Designing a nanobody against glutaredoxin 1

This site on glutaredoxin 1 from Pseudomonadota mixes oily leucine and isoleucine side chains with charged groups across helices and loops. A binder has to cover the oily parts while leaving polar groups in water or giving them new partners. Here the binder is a nanobody (VHH). All structures and outcomes are computed predictions, with nothing measured by experiment.

Target sequence: MKVIRWILGRLIILLDFMFSPKPILRDKTSQDLVNTITNRYKLYQYYACPFCVKVRRFLRKESINIEFIDAKDEFHKKDLTQNGGMLKVPCLRVGSKKNQVKWIYESNEIINFISKEIKSI

Starting nanobody: QVQLQESGGGLVQPGGSLRLSCAASGFNFSDFWMYWVRQAPEKGLEWVSTITDDGSTKYYKDSVKGRFTVSRDNAKNTLYLQMNSLKPEDAAQYYCARADKEKRGTIYRGQGTQVTVSS

Predicted complex (target, then binder):
Amino acid sequence: MKVIRWILGRLIILLDFMFSPKPILRDKTSQDLVNTITNRYKLYQYYACPFCVKVRRFLRKESINIEFIDAKDEFHKKDLTQNGGMLKVPCLRVGSKKNQVKWIYESNEIINFISKEIKSI
Amino acid sequence: QVQLQESGGGLVQPGGSLRLSCAASGFNFSDFWMYWVRQAPEKGLEWVSTITDDGSTKYYKDSVKGRFTVSRDNAKNTLYLQMNSLKPEDAAQYYCARADKEKRGTIYRGQGTQVTVSS
């Protein structure tokens, strides 16, 4: 089972690389607005997780550059579990103040949230 | 033609309040999400707040949450930003903005209104 998951993970990464989505091009003012909104985001993820790849492909298509947090790292695993509430990826951490941080689980919910925040920009 | 006209800026002491207004014309205001953005001297454009087309959901930059309130009056085609407990770091040129539905990746904004906070 572990070998099969590893092979499937490599295949997913290969397909993602081969079929990389083309990023939207925004004017400077619009991209600055998006960057200001999205610099509040951190994505807890596993590199080869299909749902994480789905979110990363959306971010690439939307020209959104945010910090990716490896949830396999022991420190980040504890942070996600204790502060987010469960060890599950992908998870979007929203906010810069610790007492005002929002944790959003599930790839579709993450994509919907970000889409609403940058709507049509 | 799309027009956005900001007003209500001025000079205020730290801890003071200002209410900004944005008069919109040339488009169906109630169909659009609206944004407040700001720009301080020698700094890039900074997002401040977003309000949905019907006003039901509001988003704020963390540093202004609890101090600023965005609102809109769709009958008057007007967007508002109530700014309370103003800090020197809030001093900037404030703009209201709208996305371009036809050419994604662009925004329309007005000329802005200046907010100055002096100690």
């Amino acid at each position: 089972m572990k070998v099969i998951r590893w092979i499937l993970g490599r295949l997913i990464i290969l397909l993602d690389f081969m079929f990389s989505p083309k990023p939207i091009l925004r004017d400077k003012t619009s991209q600055d607005l998006v960057n200001t909104i999205t610099n509040r985001y951190k994505l807890y993820q596993y590199y080869a997780c299909p749902f994480c790849v789905k979110v990363r492909r959306f971010l690439r298509k939307e020209s959104i550059n945010i910090e990716f947090i490896d949830a396999k790292d022991e420190f980040h695993k504890k942070d996600l579990t204790q502060n987010g509430g469960m060890l599950k990826v992908p998870c979007l951490r929203v906010g810069s103040k610790k007492n005002q941080v929002k944790w959003i689980y599930e790839s579709n919910e993450i994509i919907n949230f970000i889409s609403k925040e940058i709507k049509s920009i | 033609q799309v027009q956005l006209q900001e007003s209500g800026g001025g000079l205020v002491q730290p801890g003071g309040s200002l209410r900004l207004s944005c008069a919109a014309s040339g488009f169906n205001f109630s169909d659009f999400w609206m944004y407040w953005v700001r720009q301080a001297p020698e700094k890039g454009l900074e997002w401040v707040s977003t309000i949905t087309d019907d006003g039901s959901t509001k988003y704020y930059k963390d540093s202004v949450k609890g101090r600023f309130t965005v609102s809109r009056d769709n009958a008057k085609n007007t967007l508002y930003l109530q700014m309370n407990s103003l800090k020197p770091e809030d001093a900037a040129q404030y703009y209201c903005a709208r996305a371009d539905k036809e050419k994604r990746g662009t925004i329309y904004r007005g000329q802005g209104t200046q907010v100055t906070v002096s100690s």

Numbering runs sequentially along each chain and follows no antibody scheme. Every swap is made in the current lead, the best nanobody so far.

In the binder's CDR3 loop, Arg104 forms a salt bridge with target Glu62, touches Ile24, hydrogen-bonds to the Ile121 backbone and sits near the like-charged Arg26. Binder Ile107 rests against target Thr29, Ser30 and Leu33. Would isoleucine in place of Arg104, with threonine in place of Ile107, be a step backward? Yes, predicted binding worsens. No reliable pose emerges, and the swaps' effects cannot be separated.

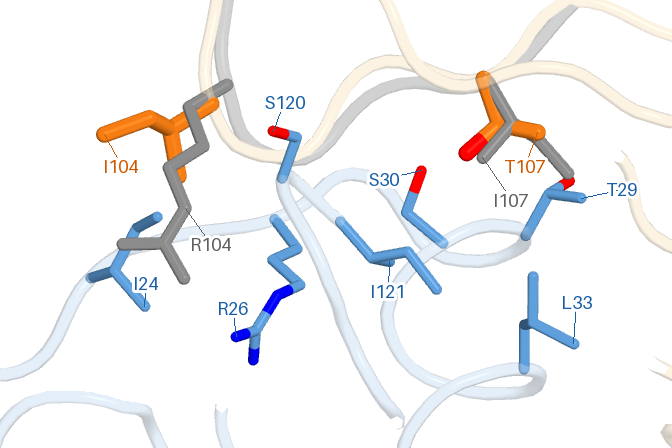
Ile104 and Thr107 (orange) and the old side chains (gray), overlaid on the earlier pose near target Ile24, Ser30 and Leu33 (blue). Each close-up shows one of several predicted models, with close polar atoms joined by dashes; the text follows the consensus of the predictions, so the two can differ.

Gly105, also in CDR3, hydrogen-bonds through its backbone to target Ser30 and the Asp27 backbone. Is glutamine in place of Gly105 affinity-enhancing, affinity-reducing or neutral? Affinity-reducing, by prediction. The pose is uncertain, but a side chain may crowd this close approach of backbones.

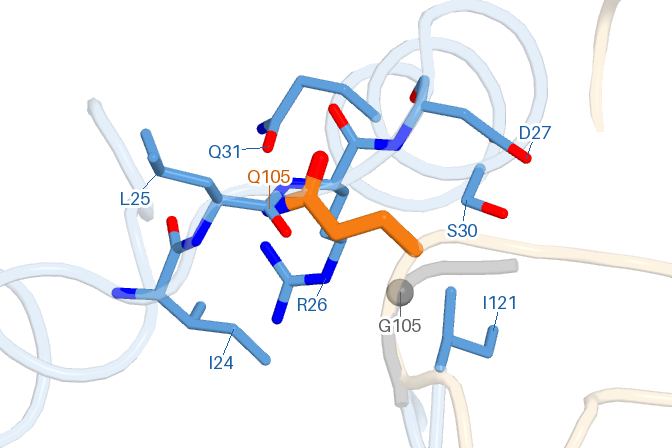
Glutamine in place of Gly105, overlaid on the earlier pose near target Asp27 and Ser30.

How does leucine in place of Arg104, the partner of target Glu62, compare with the current lead? It falls short in predicted affinity, with no dependable pose. Leucine is oily and cannot form a salt bridge, which may explain the loss.

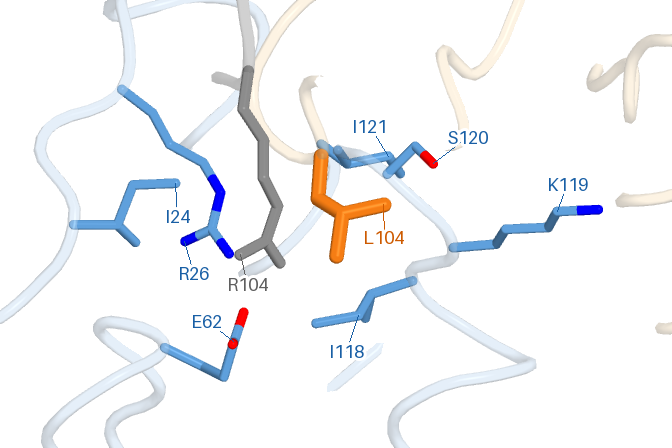
Leucine in place of Arg104, overlaid on the earlier pose near target Ile24 and Glu62.

Tyr35 in CDR1 touches target Ile121 and hydrogen-bonds to the Lys119 backbone. Would leucine in place of Tyr35, with glutamate in place of the salt-bridging Arg104, set the binder back? Yes, modelled binding worsens, and the pose is unclear. Glutamate might repel target Glu62, though either swap could be responsible.

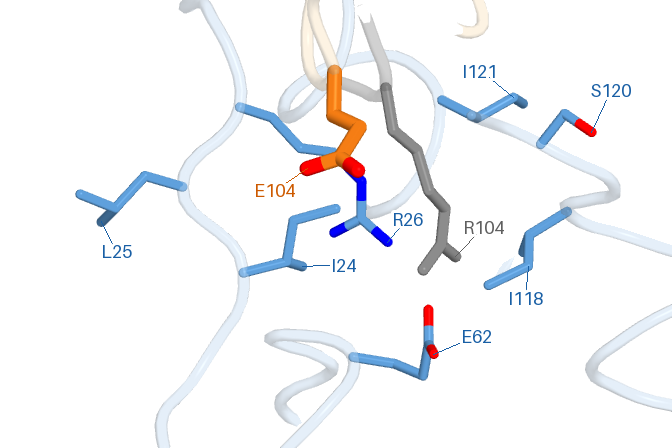
Glutamate in place of Arg104, overlaid on the earlier pose near target Arg26 and Glu62.

Asn28 in CDR1 has no lasting target contact, while Thr106 in CDR3 touches target Asp27 and bonds through its backbone to Ser30. Does threonine in place of Asn28, with histidine in place of Thr106, enhance affinity, reduce it or neither? It enhances predicted affinity, and both swaps enter the current lead. His106 keeps the old contacts and adds a hydrogen bond to target Asp27, whose carboxylate suits a ring NH donor. That is a plausible cause, but neither swap is tested alone.

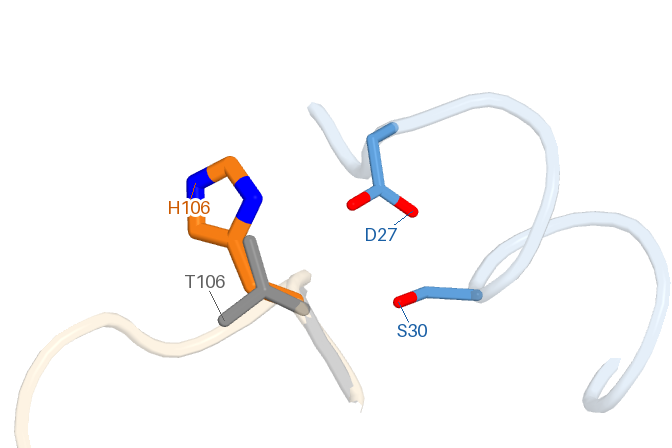
Histidine in place of Thr106, with target Asp27 and Ser30.

Binder Gly105 bonds to target Asp27 and Ser30, and binder Ile107 lies along the helix bearing Ser30. How does aspartate in place of Gly105, with methionine in place of Ile107, compare with the current lead? Its predicted binding falls far short, with no trustworthy pose. An acid near target Asp27 may be unwelcome, although methionine could contribute.

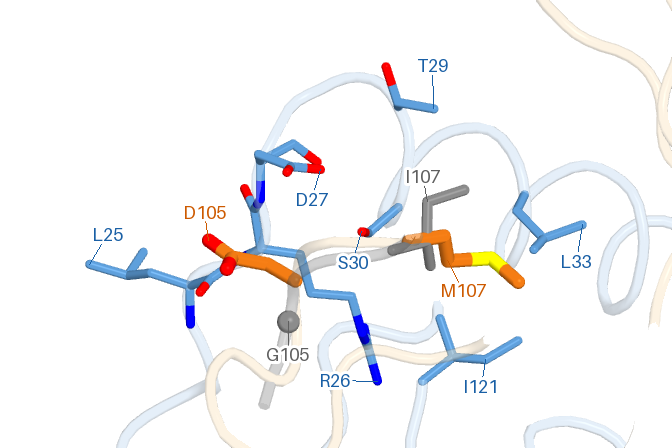
Asp105 and Met107, overlaid on the earlier pose near target Asp27, Ser30 and Leu33.

Asp100 in CDR3 makes no consistent contact with the target. Would asparagine in place of Asp100 be a step backward? No, it is a large predicted step forward, and it is kept. Asn100 makes no consistent contact either, but the pose shifts: binder Trp33 leaves target Lys116 and Lys119 for Leu33, Ser120 and Ile121, and binder Tyr35 leaves target Ile121. Removing the charge may reshape the loop and give the tryptophan oilier surroundings, though no direct contact explains the gain.

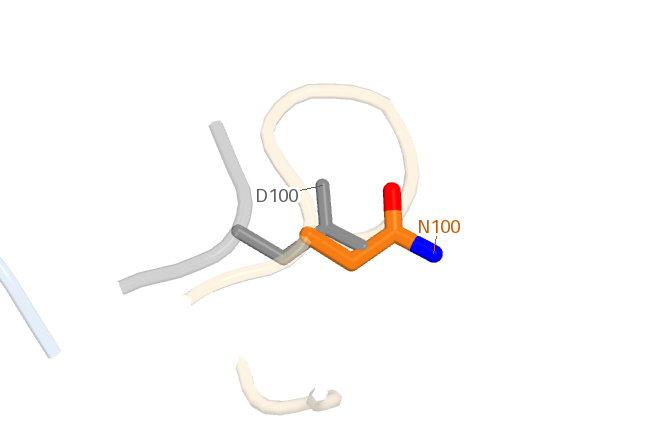
Asparagine in place of Asp100, with no target residue near enough to draw.

Thr50 in CDR2 now touches target Leu33. Is valine in place of Thr50 enhancing, reducing or neutral for affinity? Reducing, the prediction says. Val50 still touches that leucine, but binder Trp33 loses it, and binder Val37 and Leu45 stop packing against target Thr29. The threonine hydroxyl may help position the surrounding surface.

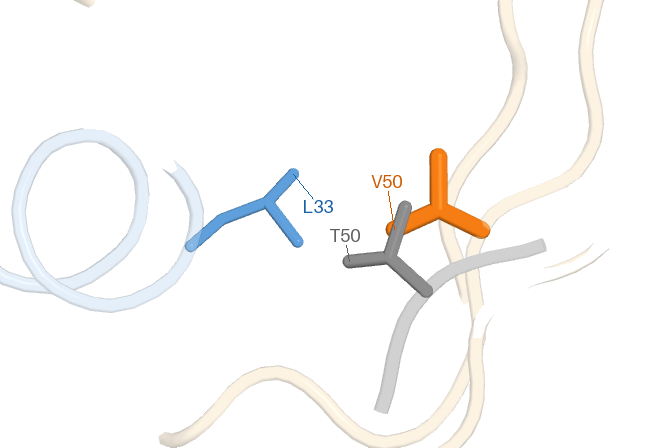
Valine in place of Thr50, with target Leu33.

Binder His106 lies against target Asp27. How does tyrosine in place of His106 measure up to the current lead? It falls far below in computed affinity. Tyr106 keeps that contact and gains a backbone bond to target Ser30, but the pose moves and binder Trp33 loses target Leu33, Ser120 and Ile121. The larger ring may not fit the previous arrangement.

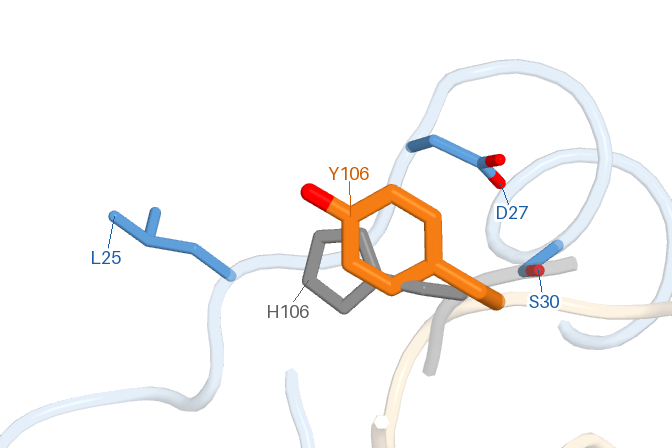
Tyrosine in place of His106, with target Leu25, Asp27 and Ser30.

Binder Gly105 still bonds to target Asp27 and Ser30. Would alanine in place of Gly105 be a step backward? Yes, predicted binding worsens greatly. Ala105 keeps those bonds and also touches target Ile24 and Arg26, yet the binder shifts and its Trp33 returns to target Lys116 and Lys119. Even a methyl group seems enough to disturb the wider fit.

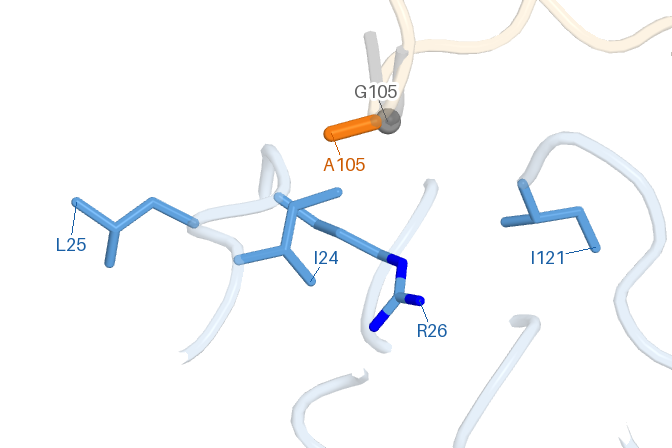
Alanine in place of Gly105, with target Ile24, Leu25 and Arg26.

Binder Thr50 meets target Leu33, and binder Gly105 pairs with target Asp27. How should tyrosine in place of Thr50, with asparagine in place of Gly105, be classified? As strongly affinity-reducing in the prediction, with no settled pose. Added bulk at either position could be the cause.

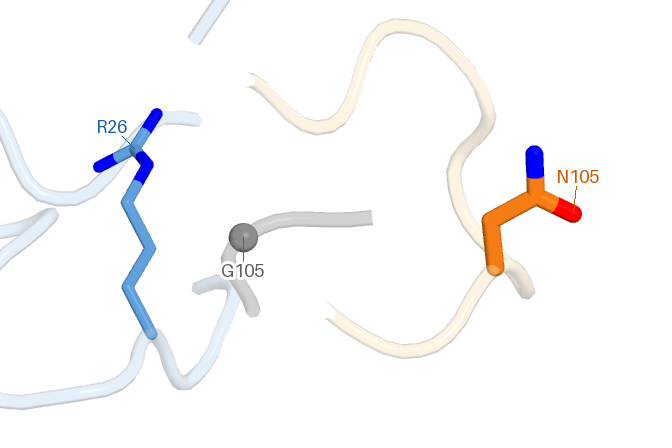
Asparagine in place of Gly105, overlaid on the earlier pose near target Arg26.

Binder Tyr35 now touches target Leu33, and the backbone of binder Ile107 bonds to target Asp27. How does leucine in place of Tyr35, with tyrosine in place of Ile107, compare with the current lead? It is expected to bind far less well. In a shifted pose, Leu35 only grazes target Leu33, while Tyr107 touches target Ile121 and bonds to its backbone. These contacts apparently fail to repay the lost Asp27 bond and lost packing on target Thr29.

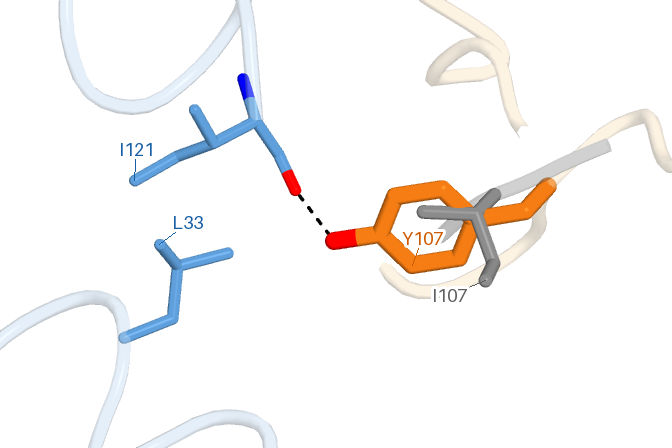
Tyrosine in place of Ile107 near target Leu33 and Ile121, with the old binder overlaid on the new pose.

Would isoleucine in place of Gly105, beside the target's Asp27 backbone, lose ground? Yes, predicted binding drops sharply, and no clear pose is found. A branched side chain probably restricts a backbone that needs glycine's freedom.

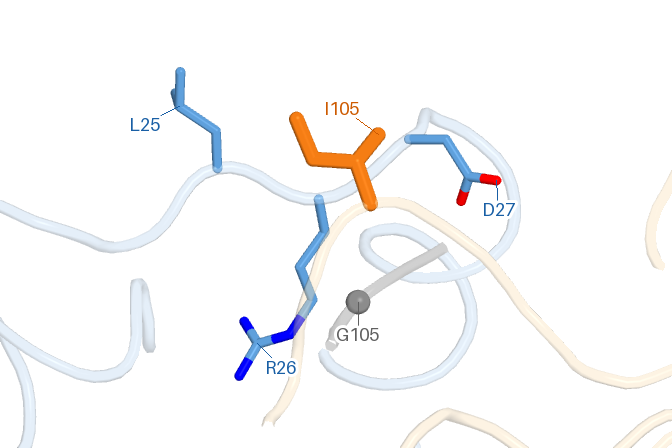
Isoleucine in place of Gly105, with target Leu25, Arg26 and Asp27.

Binder Arg104 still meets target Ile24 and Glu62. Is isoleucine in place of Arg104, on its own, enhancing, reducing or neutral? It strongly reduces predicted affinity and leaves the pose unresolved. As with leucine, oily bulk seems a poor substitute for the charge pair.

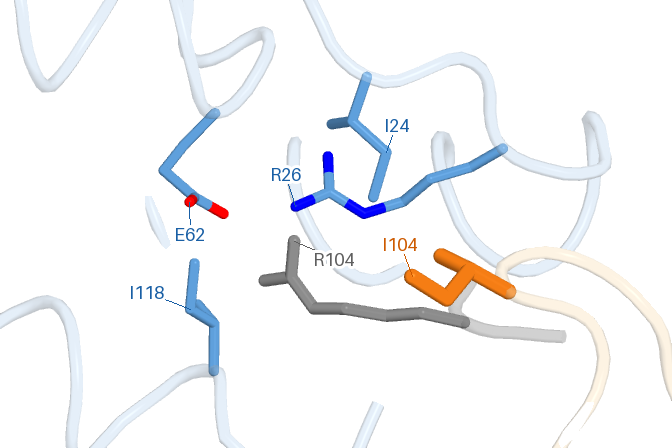
Isoleucine in place of Arg104, overlaid on the earlier pose near target Ile24 and Glu62.

How does lysine in place of Gly105, the backbone partner of target Asp27, fare against the current lead? It falls far short in modelled binding, without a reliable pose. Any attraction to the aspartate is presumably outweighed by crowding or by repulsion from target Arg26.

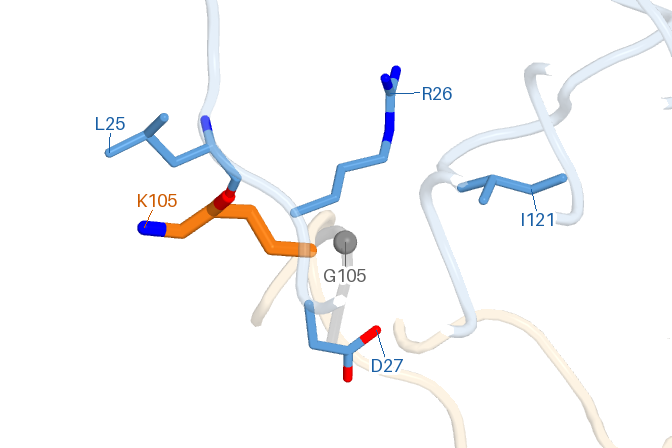
Lysine in place of Gly105, with target Arg26 and Asp27.

Would histidine in place of Arg104, which bridges to target Glu62, be a setback? Yes, a large one for predicted binding, and the pose is uncertain. Histidine is shorter and mostly uncharged, so it probably cannot maintain the bridge.

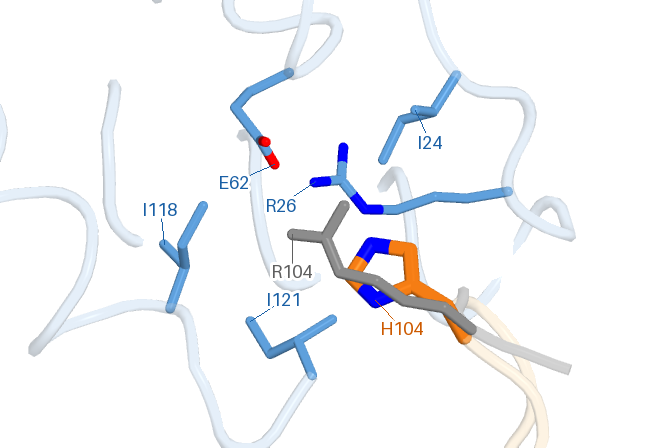
Histidine in place of Arg104, with target Ile24, Arg26 and Glu62.

Does asparagine alone in place of Gly105, next to target Asp27 and Ser30, raise affinity, lower it or neither? It greatly lowers predicted affinity, with no convincing pose. Asparagine can adopt some of glycine's unusual backbone angles, so this result hints that space matters too.

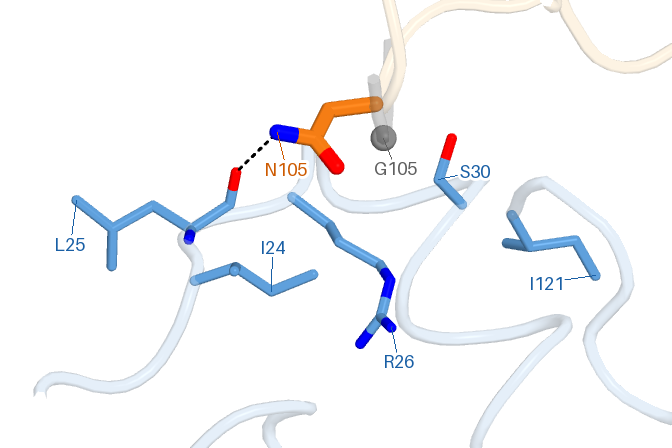
Asparagine in place of Gly105, with target Ile24, Arg26 and Ser30.

Binder Tyr35 rests on target Leu33. How does serine in place of Tyr35 compare with the current lead? It outperforms it in predicted binding and is carried forward. Ser35 has no stable target contact, and binder Trp33 also loses target Leu33, so the contacts do not explain the gain. Removing the ring may let neighbouring residues settle.

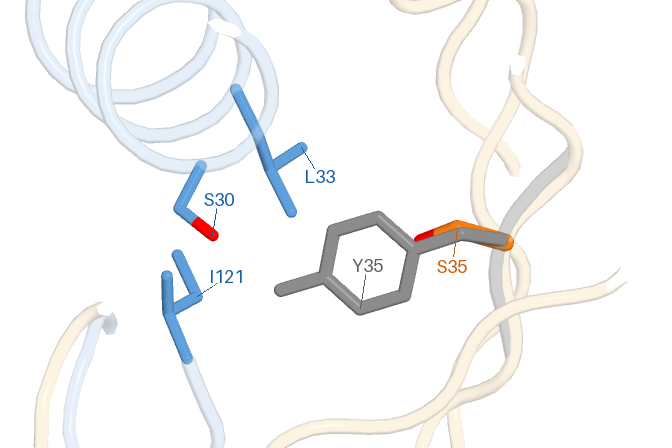
Serine in place of Tyr35, with target Ser30, Leu33 and Ile121.

Binder Gly105 retains its backbone bond to target Asp27. With Ser35 present, would glutamine in place of Gly105 be a step backward? Yes, predicted binding worsens. Gln105 touches that aspartate, but the bonds to it from the backbone at binder positions 105 and 107 disappear. New bonds from binder His106 to target Asp27 and Thr29 apparently do not compensate.

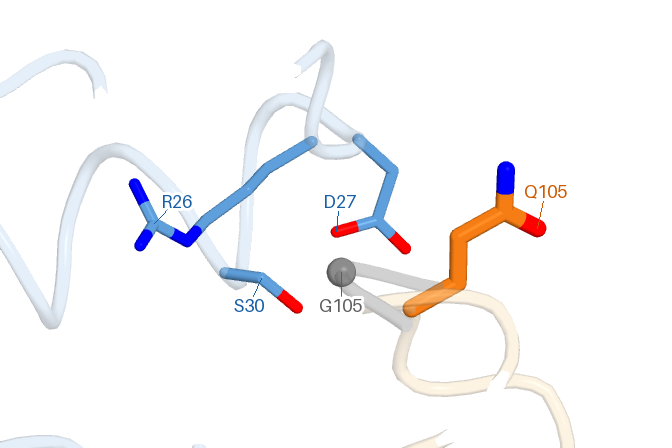
Glutamine in place of Gly105, with target Arg26, Asp27 and Ser30.

The best design overall carries Thr28, Ser35, Asn100 and His106. It is predicted to bind far better than the starting nanobody, and its interface is modelled with confidence.

Final sequence: QVQLQESGGGLVQPGGSLRLSCAASGFTFSDFWMSWVRQAPEKGLEWVSTITDDGSTKYYKDSVKGRFTVSRDNAKNTLYLQMNSLKPEDAAQYYCARANKEKRGHIYRGQGTQVTVSS

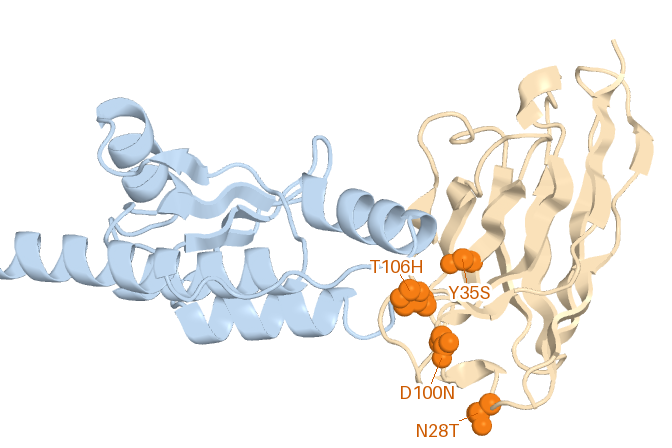
The final complex, with the target pale blue, the binder pale orange and the changed side chains as orange spheres.

The predictions favor a CDR3 that fits closely around target Asp27: glycine at binder position 105 for backbone pairing, histidine at 106 for a hydrogen bond, and the backbone of Ile107 for another. Histidine's gain comes only in company with Thr28, and Ile107 is never changed alone. Position 104 favors arginine, long and positive, which reaches target Ile24 and Glu62.

Elsewhere, binder Trp33 covers target Ile37, Ser120 and Ile121, while binder Val37, Leu45, Trp47, Thr50 and Tyr59 cover the target helix from Thr29 to Ile37. The predictions prefer neutral asparagine to aspartate at binder position 100, small serine to tyrosine at 35, and threonine to valine at 50. They argue against adding a side chain at 105, giving up the arginine at 104, or enlarging 106 to tyrosine.